# Nanobody recognition of an acidic helical surface on a phage protein

A surface that mixes exposed carboxylates with small hydrophobic side chains poses a chemical problem: a binder must cover the nonpolar atoms without leaving the neighbouring charges stripped of water and unpaired. The site studied here, on a phage protein from Andrewesvirinae, was of this kind.

The target sequence, possibly one domain of the protein, was: MVKTTNKQFMENLETSVAEGNNVKVHYENKYKNAVMIINGEVKEVTDNIELGQIRQFEQVIELVIAY

The starting nanobody (VHH) was: EVQLLESGGGLVQAGDSLRLSCAASGRTSRIFYMGWFRQAPGKEREFVAAILWRTGRTYYADSVKGRFTISRDNAKNTVYLQMNSLKPEDTAIYYCAADTRFGSISERLKKGFNYWGQGTQVTVSS

In silico complex, binder last:
């Protein structure tokens, strides 16, 4: 599990989607942090990310939001 | 909407190089892929190369690997296709394409991209 910048997190998400992986993101709204899970393995975490950046992909990833 | 304008086509001899350009305009912030396809007379349109717009990850048809390079200039909203070691078999109308939908490259290749240029002719004589 690797902590990344918001930019790198989003680029890895986009690449994973493009390559046909199963992408899941767990988002904690209270703390504004996210965990990316690719094909069942936790890969990346980031903090200080706005939900809106991730939500644009909701039709092609599994997005789980904790409020 | 996205508009695409190709340039750079022409008549060259086998072994020559040629660089195609495609400028995107309109709602370009939504572009997820850009790419190149080609269609030879009497044949189905085929995939040549694509680029994942924001990351720069590239994808190539086997027939062009090692000879063609796709690249991008995000500031100019422009994609390029550098075609080296051209063969008569590369003769075709080359189409720039863009897609604004998130999804896998294999799905896009099966279903097609949703924005297309008008094409530019490349003719490679022997």
């Amino acid at each position: 599990m690797v902590k990344t910048t918001n930019k790198q997190f989003m680029e890895n998400l986009e690449t994973s989607v493009a390559e046909g992986n199963n992408v899941k993101v767990h988002y904690e709204n209270k703390y504004k942090n996210a965990v990316m899970i690719i094909n069942g393995e936790v890969k990346e975490v980031t903090d200080n990310i706005e939900l809106g950046q991730i939500r644009q992909f909701e039709q092609v990833i599994e997005l789980v939001i904790a409020y | 909407e996205v508009q695409l304008l190709e340039s750079g086509g022409g008549l060259v001899q086998a072994g020559d190089s040629l660089r195609l350009s495609c400028a995107a305009s309109g709602r370009t912030s939504r572009i997820f892929y850009m790419g190149w396809f080609r269609q030879a007379p009497g044949k189905e349109r085929e995939f040549v190369a694509a680029i994942l717009w924001r990351t720069g990850r590239t994808y190539y048809a086997d027939s062009v690997k090692g000879r063609f390079t796709i690249s991008r200039d995000n500031a100019k909203n422009t994609v390029y296709l550098q075609m080296n070691s051209l063969k008569p078999e590369d003769t075709a109308i080359y189409y720039c394409a863009a897609d604004t939908r998130f999804g896998s490259i294999s799905e896009r290749l099966k279903k097609g991209f949703n924005y297309w240029g008008q094409g530019t002719q490349v003719t490679v004589s022997s």

Numbering is sequential along each chain, rather than by an antibody scheme. All structures and binding outcomes were computed predictions, not measurements.

The target presented E11, E14, T15, V17, A18 and E19 on a helix, the loop residue G20 just beyond, and a patch formed by Q56, F57 and V60. Each round mutated the template, the best design so far. Target residues are labelled as such; all others belong to the binder.

## Round 1: R30S

R30, in CDR1, had no persistent contact with the target. Relative to the template, R30S was predicted to make a roughly equivalent binder, and it was not retained. Serine also stayed clear of the target, suggesting that the positive charge here had contributed little.

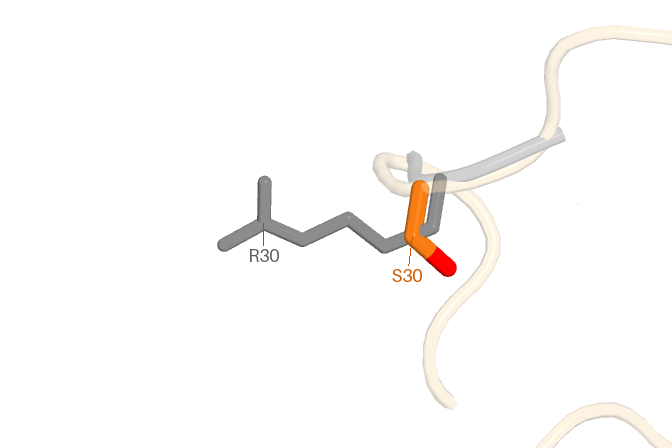
R30S, with the old side chain gray and the new one orange; target residues, blue in the close-ups, are too distant to be drawn here. Dashes in these pictures mark polar contacts in a single prediction; some don't hold up in repeat predictions, and the text doesn't count them.

## Round 2: Y33R + G103Y + S104T

Y33 in CDR1 rested against target A18. In CDR3, G103 and S104 grazed target V17 and A18, with S104 also near target G20. Adding these mutations was expected to weaken binding greatly, and the template stood. No reliable complex emerged. Crowding beside the helix or a charge against alanine could have been responsible.

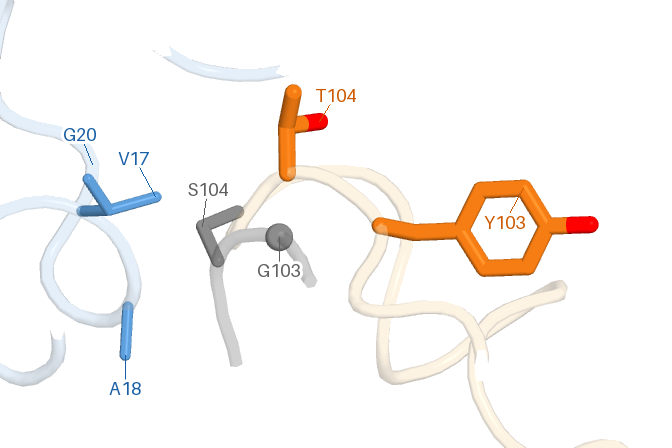
S104T and G103Y, with target V17, A18 and G20.

## Round 3: Y33F + L52A

Y33 contacted target A18, while L52 in CDR2 covered target T15 and A18. The pair was predicted to be unfavorable for binding and was discarded. F33 kept its contact and F32 gained one with target A18, but A52 no longer reached the target and T55 lost target E11. Shortening the leucine probably left a gap, although that mutation was not isolated.

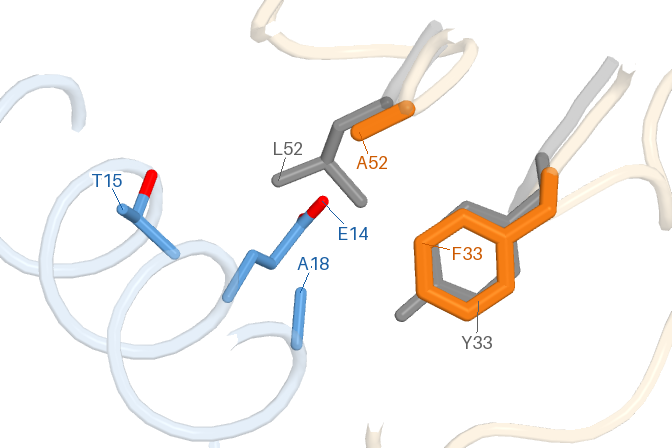
L52A and Y33F, with target E14, T15 and A18.

## Round 4: F32W + T55V

F32 in CDR1 lay against target E14, and T55 in CDR2 against target E11. Relative to the template, F32W + T55V gave a better predicted binder, which became the new template.

W32 hydrogen-bonded to target E14 and extended over target V17, A18 and F57, while V55 touched target E11 and E14. L52 gained target E14 and R57 gained target T15, although F102 lost target Q56. The broad indole plausibly linked the helix to the neighbouring patch, and valine may have suited the glutamates' methylene groups. Their separate contributions were unresolved.

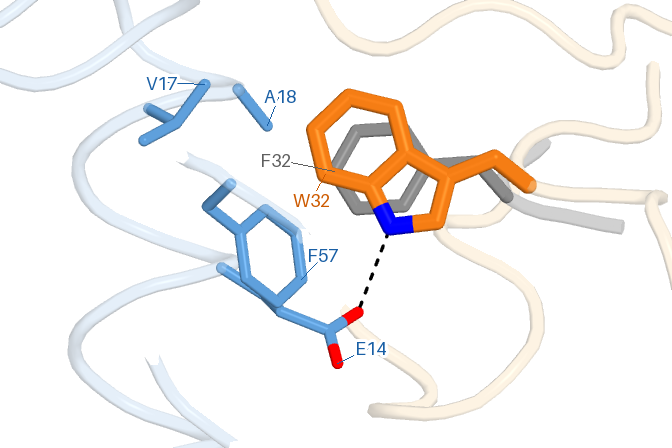
F32W, with target E14, V17, A18 and F57.

## Round 5: W32L + S104G

W32 spanned target E14, V17, A18 and F57, hydrogen-bonding to the glutamate, and S104 skimmed target V17, A18 and G20. Introducing this pair was expected to make binding much weaker, so it was dropped. The variant could not be placed with confidence. Leucine lacked the indole's breadth, and glycine may have loosened CDR3.

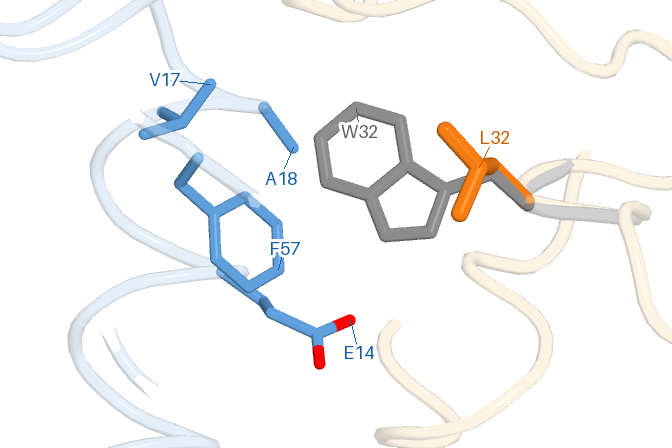
W32L laid onto the earlier design's pose, with target E14, V17, A18 and F57.

## Round 6: R54S + I105R

R54 in CDR2 formed a salt bridge with target E14, and I105 in CDR3 made a backbone-to-backbone hydrogen bond with target A18. The combination was predicted to be strongly unfavorable and was not kept.

S54 still hydrogen-bonded to target E14, and R105 preserved the backbone bond. W32, however, lost its hydrogen bond and its contacts with target V17 and A18. A neutral hydroxyl may have been a poor substitute for the charge pair, though R105 could also have disturbed the fit.

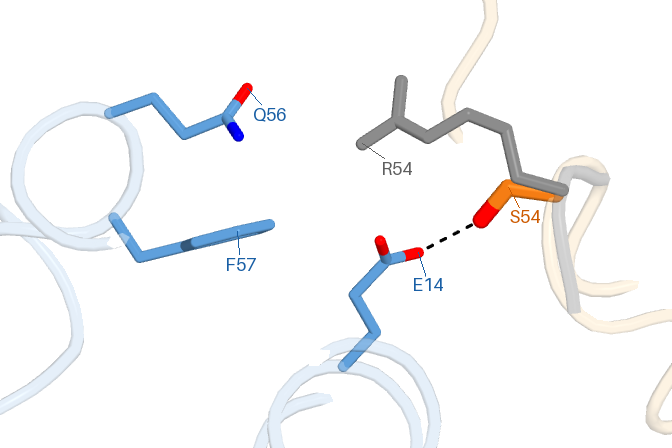
R54S, with target E14, Q56 and F57.

## Round 7: W32Y + R54W

Both original residues engaged target E14, W32 by hydrogen bonding and packing, and R54 by a salt bridge. Relative to the template, W32Y + R54W was predicted to make a far poorer binder and was set aside. No dependable binding geometry was found. Altering both partners at once may have left the carboxylate poorly compensated.

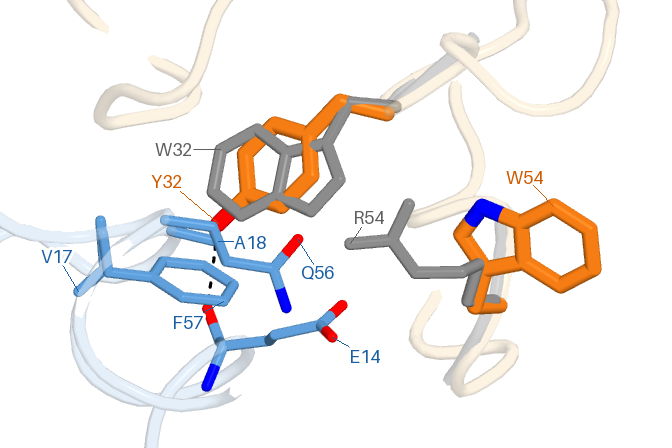
W32Y and R54W, with target E14, V17, A18, Q56 and F57.

## Round 8: Y33H + L52F + F102A

Y33 touched target A18, L52 lay across target E14, T15 and A18, and F102 in CDR3 met target F57 and V60. With these mutations, binding was expected to be far weaker, and the template was unchanged. The modelled arrangement was uncertain. Added polarity, added bulk and the removal of a ring each offered a possible cause.

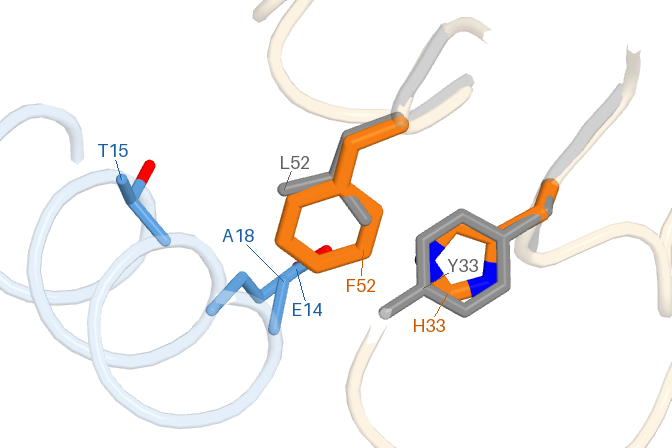
L52F and Y33H laid onto the earlier design's pose, with target E14, T15 and A18.

## Round 9: F102V

F102 sat against target F57 and V60. F102V was predicted to be unfavorable for binding and was not adopted. Valine reached the same residues, but W32 lost its hydrogen bond to target E14 and its contacts with target V17 and A18. This single mutation suggested that the phenyl ring also supported the placement of the tryptophan, which a smaller hydrophobic group could not do.

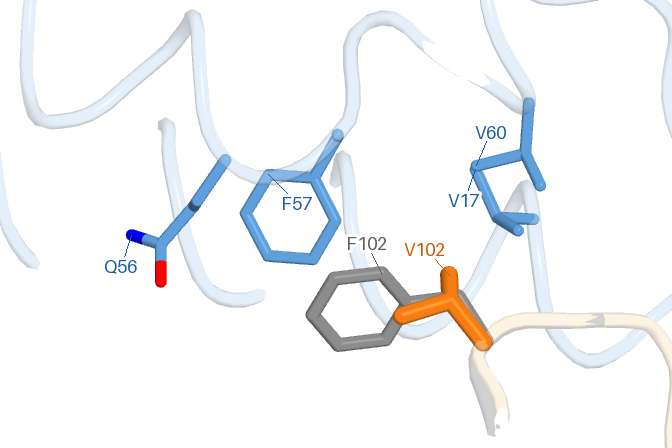
F102V, with target V17, Q56, F57 and V60.

## Round 10: S104L + S106L

S104 lightly contacted target V17, A18 and G20, whereas S106, also in CDR3, had no lasting contact. Relative to the template, the double leucine variant was a much poorer predicted binder and was discarded. It yielded no credible complex. Leucine may have been too large at the end of the target helix, or the pair may have reshaped the loop.

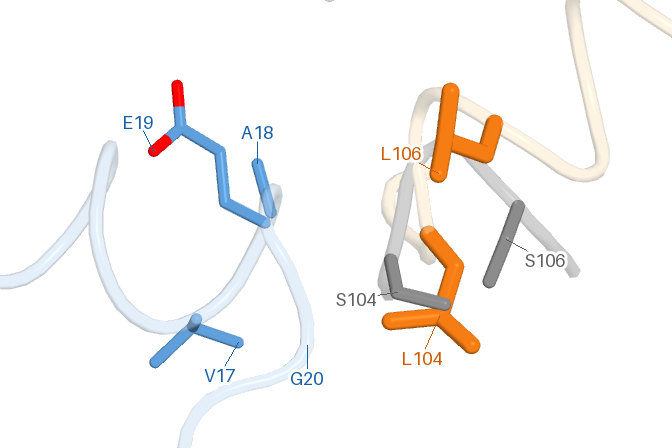
S104L and S106L, with target V17, A18, E19 and G20.

## Round 11: L52M + R57G + I105Q

L52 covered target E14, T15 and A18; R57 in CDR2 touched target T15 and formed a salt bridge with target E19; and the I105 backbone bonded to target A18. Adding these mutations was expected to weaken binding severely, and none was retained. The binder's position was left unresolved. Glycine necessarily removed the salt bridge, a plausible cause that could not be separated from the other changes.

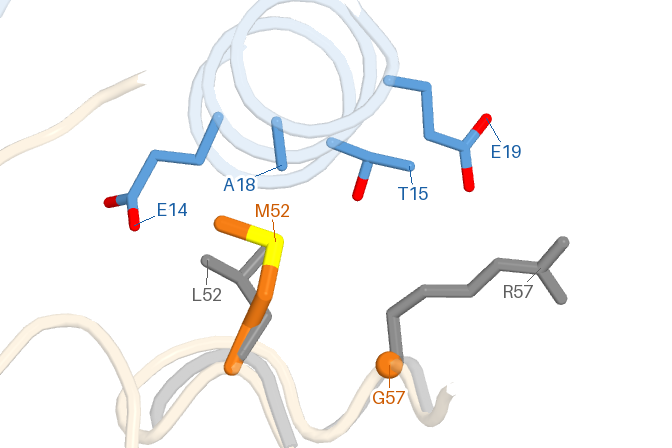
L52M and R57G laid onto the earlier design's pose, with target E14, T15, A18 and E19.

## Round 12: W32F + S104F

W32 linked target E14, V17 and A18 to target F57, and S104 bordered target V17, A18 and G20. The pair was predicted to be highly unfavorable, and the template stood. No trustworthy complex was obtained. Since F32 had supported an interface in the starting design, suspicion fell more on the bulky F104, although losing the indole may have contributed.

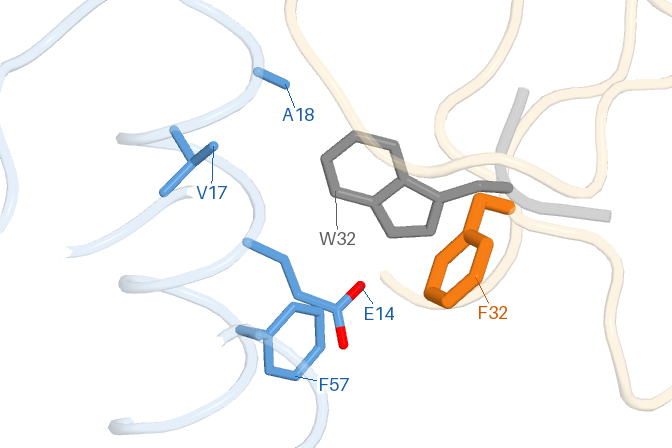
W32F, with target E14, V17, A18 and F57.

## Round 13: Y59F

In the template, Y59 of CDR2 lay against target E19 and hydrogen-bonded to it. Relative to that design, Y59F was predicted to make a better binder, and it was carried forward.

F59 gave up the hydrogen bond but contacted both target A18 and E19. Removing the hydroxyl apparently let the ring settle over the alanine. With R57 still pairing with the glutamate, the exposed hydrogen bond may have been worth less than this nonpolar contact.

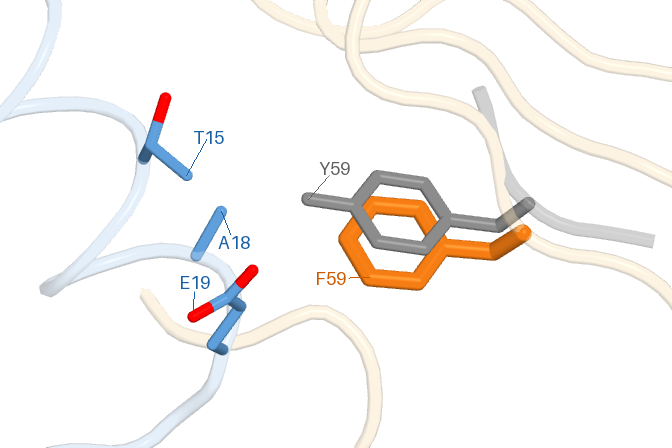
Y59F, with target T15, A18 and E19.

## Round 14: R57Q + G103F

R57 lay along target T15 and E19, forming a salt bridge with the latter, while G103 grazed target V17, A18 and V60. Making both mutations was expected to reduce binding sharply, so they were dropped. The prediction gave no reliable placement. Glutamine could not reproduce the charge pair, and a phenyl ring may not have fitted where glycine had.

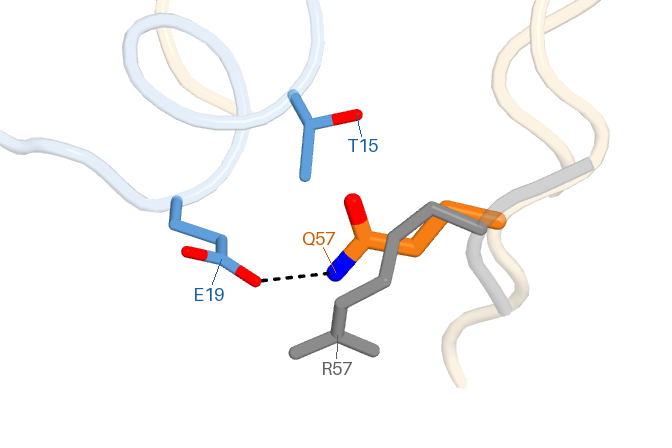
R57Q, with target T15 and E19.

## Round 15: Y33F + R101E + S106R

Y33 rested on target A18; R101 and S106 in CDR3 had no stable target contacts. This combination was predicted to be favorable for binding and became the template.

F33 kept the alanine contact, E101 and R106 remained unengaged, and W32 lost its hydrogen bond to target E14. These contacts did not explain the gain. They did suggest that the tryptophan's hydrogen bond was dispensable while its packing persisted.

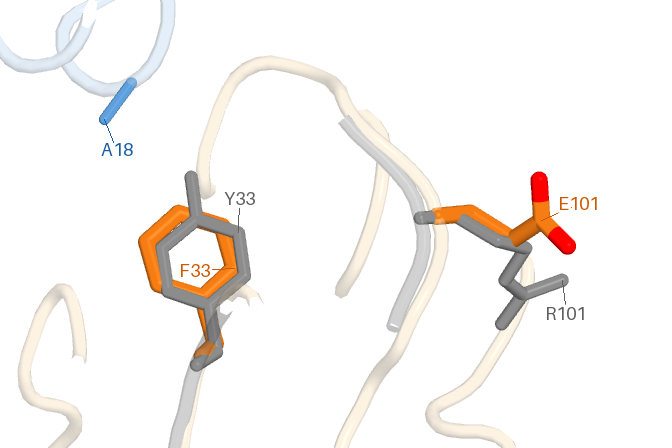
Y33F and R101E, with target A18.

## Round 16: S104L

S104 now skirted target V17, A18, E19 and G20. Relative to the template, S104L alone was predicted to make a far poorer binder and was not kept. Leucine pressed against target G20. The added contact probably reflected crowding at the helix end, close to where the I105 backbone bonded to the target.

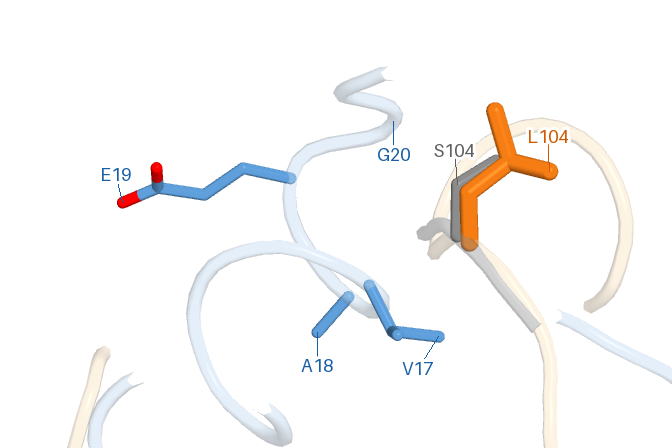
S104L, with target V17, A18, E19 and G20.

## Round 17: S104V

The same serine, in light contact with target V17 through G20, was replaced by valine. Adding S104V was expected to make binding much weaker, and the template remained. V104 met target G20, L52 regained target T15, and R57 lost its packing against target E19. Even a modest branched group seemed to shift the interface, though loss of the serine hydroxyl may also have mattered.

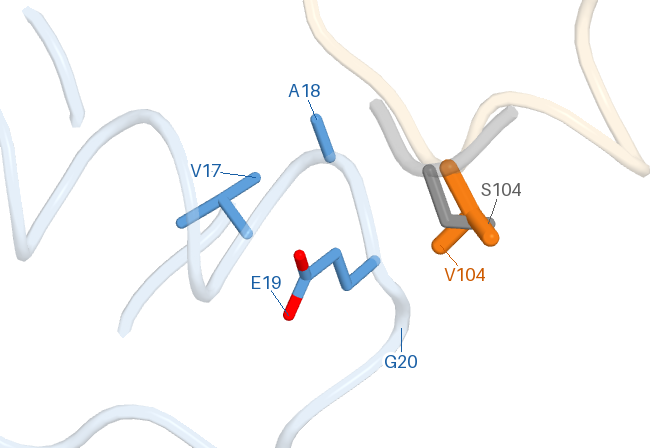
S104V, with target V17, A18, E19 and G20.

## Round 18: W32L + F59Y + G103L

W32 covered target E14, V17, A18 and F57, F59 met target A18 and E19, and G103 lay near target V17, A18 and V60. The set was predicted to be strongly unfavorable and was discarded. No convincing complex resulted. It reversed the beneficial Y59F, and probably also reduced coverage at position 32 and crowded position 103.

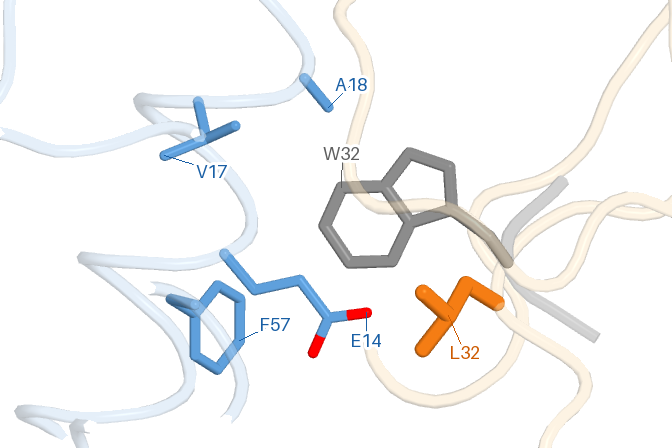
W32L, with target E14, V17, A18 and F57.

## The final design

The best design was the round 15 template, carrying F32W + Y33F + T55V + Y59F + R101E + S106R. It was predicted to bind far better than the starting nanobody, with a confidently modelled interface.

Its sequence was: EVQLLESGGGLVQAGDSLRLSCAASGRTSRIWFMGWFRQAPGKEREFVAAILWRVGRTFYADSVKGRFTISRDNAKNTVYLQMNSLKPEDTAIYYCAADTEFGSIRERLKKGFNYWGQGTQVTVSS

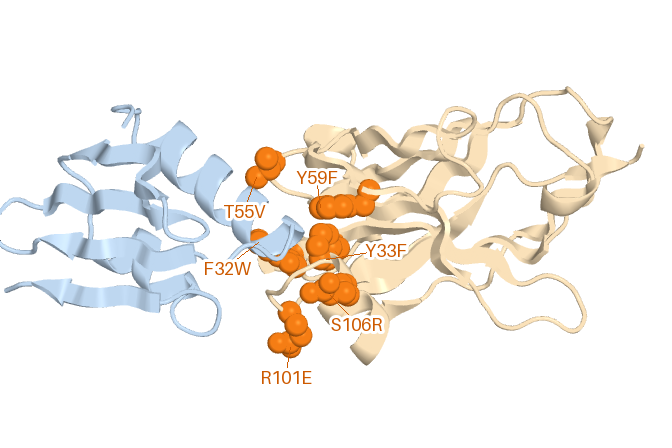
The final complex, with the target pale blue, the binder pale orange and side chains that differ from the start shown as orange spheres.

## What the target required of a binder

The predictions favored a hydrophobic centre around target A18, built from W32, F33, L52 and F59. The broad ring of W32 reached target F57, F102 covered target F57 and V60, and V55 lay against target E11 and E14. Single mutations supported phenylalanine over tyrosine at position 59 and over valine at position 102.

Around this centre, the favored designs paired R54 with target E14 and R57 with target E19, and kept the I105 backbone bond to target A18. Every replacement of these arginines was predicted to bind far worse, although always alongside other mutations.

The predictions also favored keeping G103 and S104, where CDR3 approached the helix end. Larger hydrophobic groups at position 104 were the clearest thing to avoid. Evidence from combined mutations further argued against enlarging position 103, shrinking positions 32 or 52, or placing a charged or more polar residue at position 33.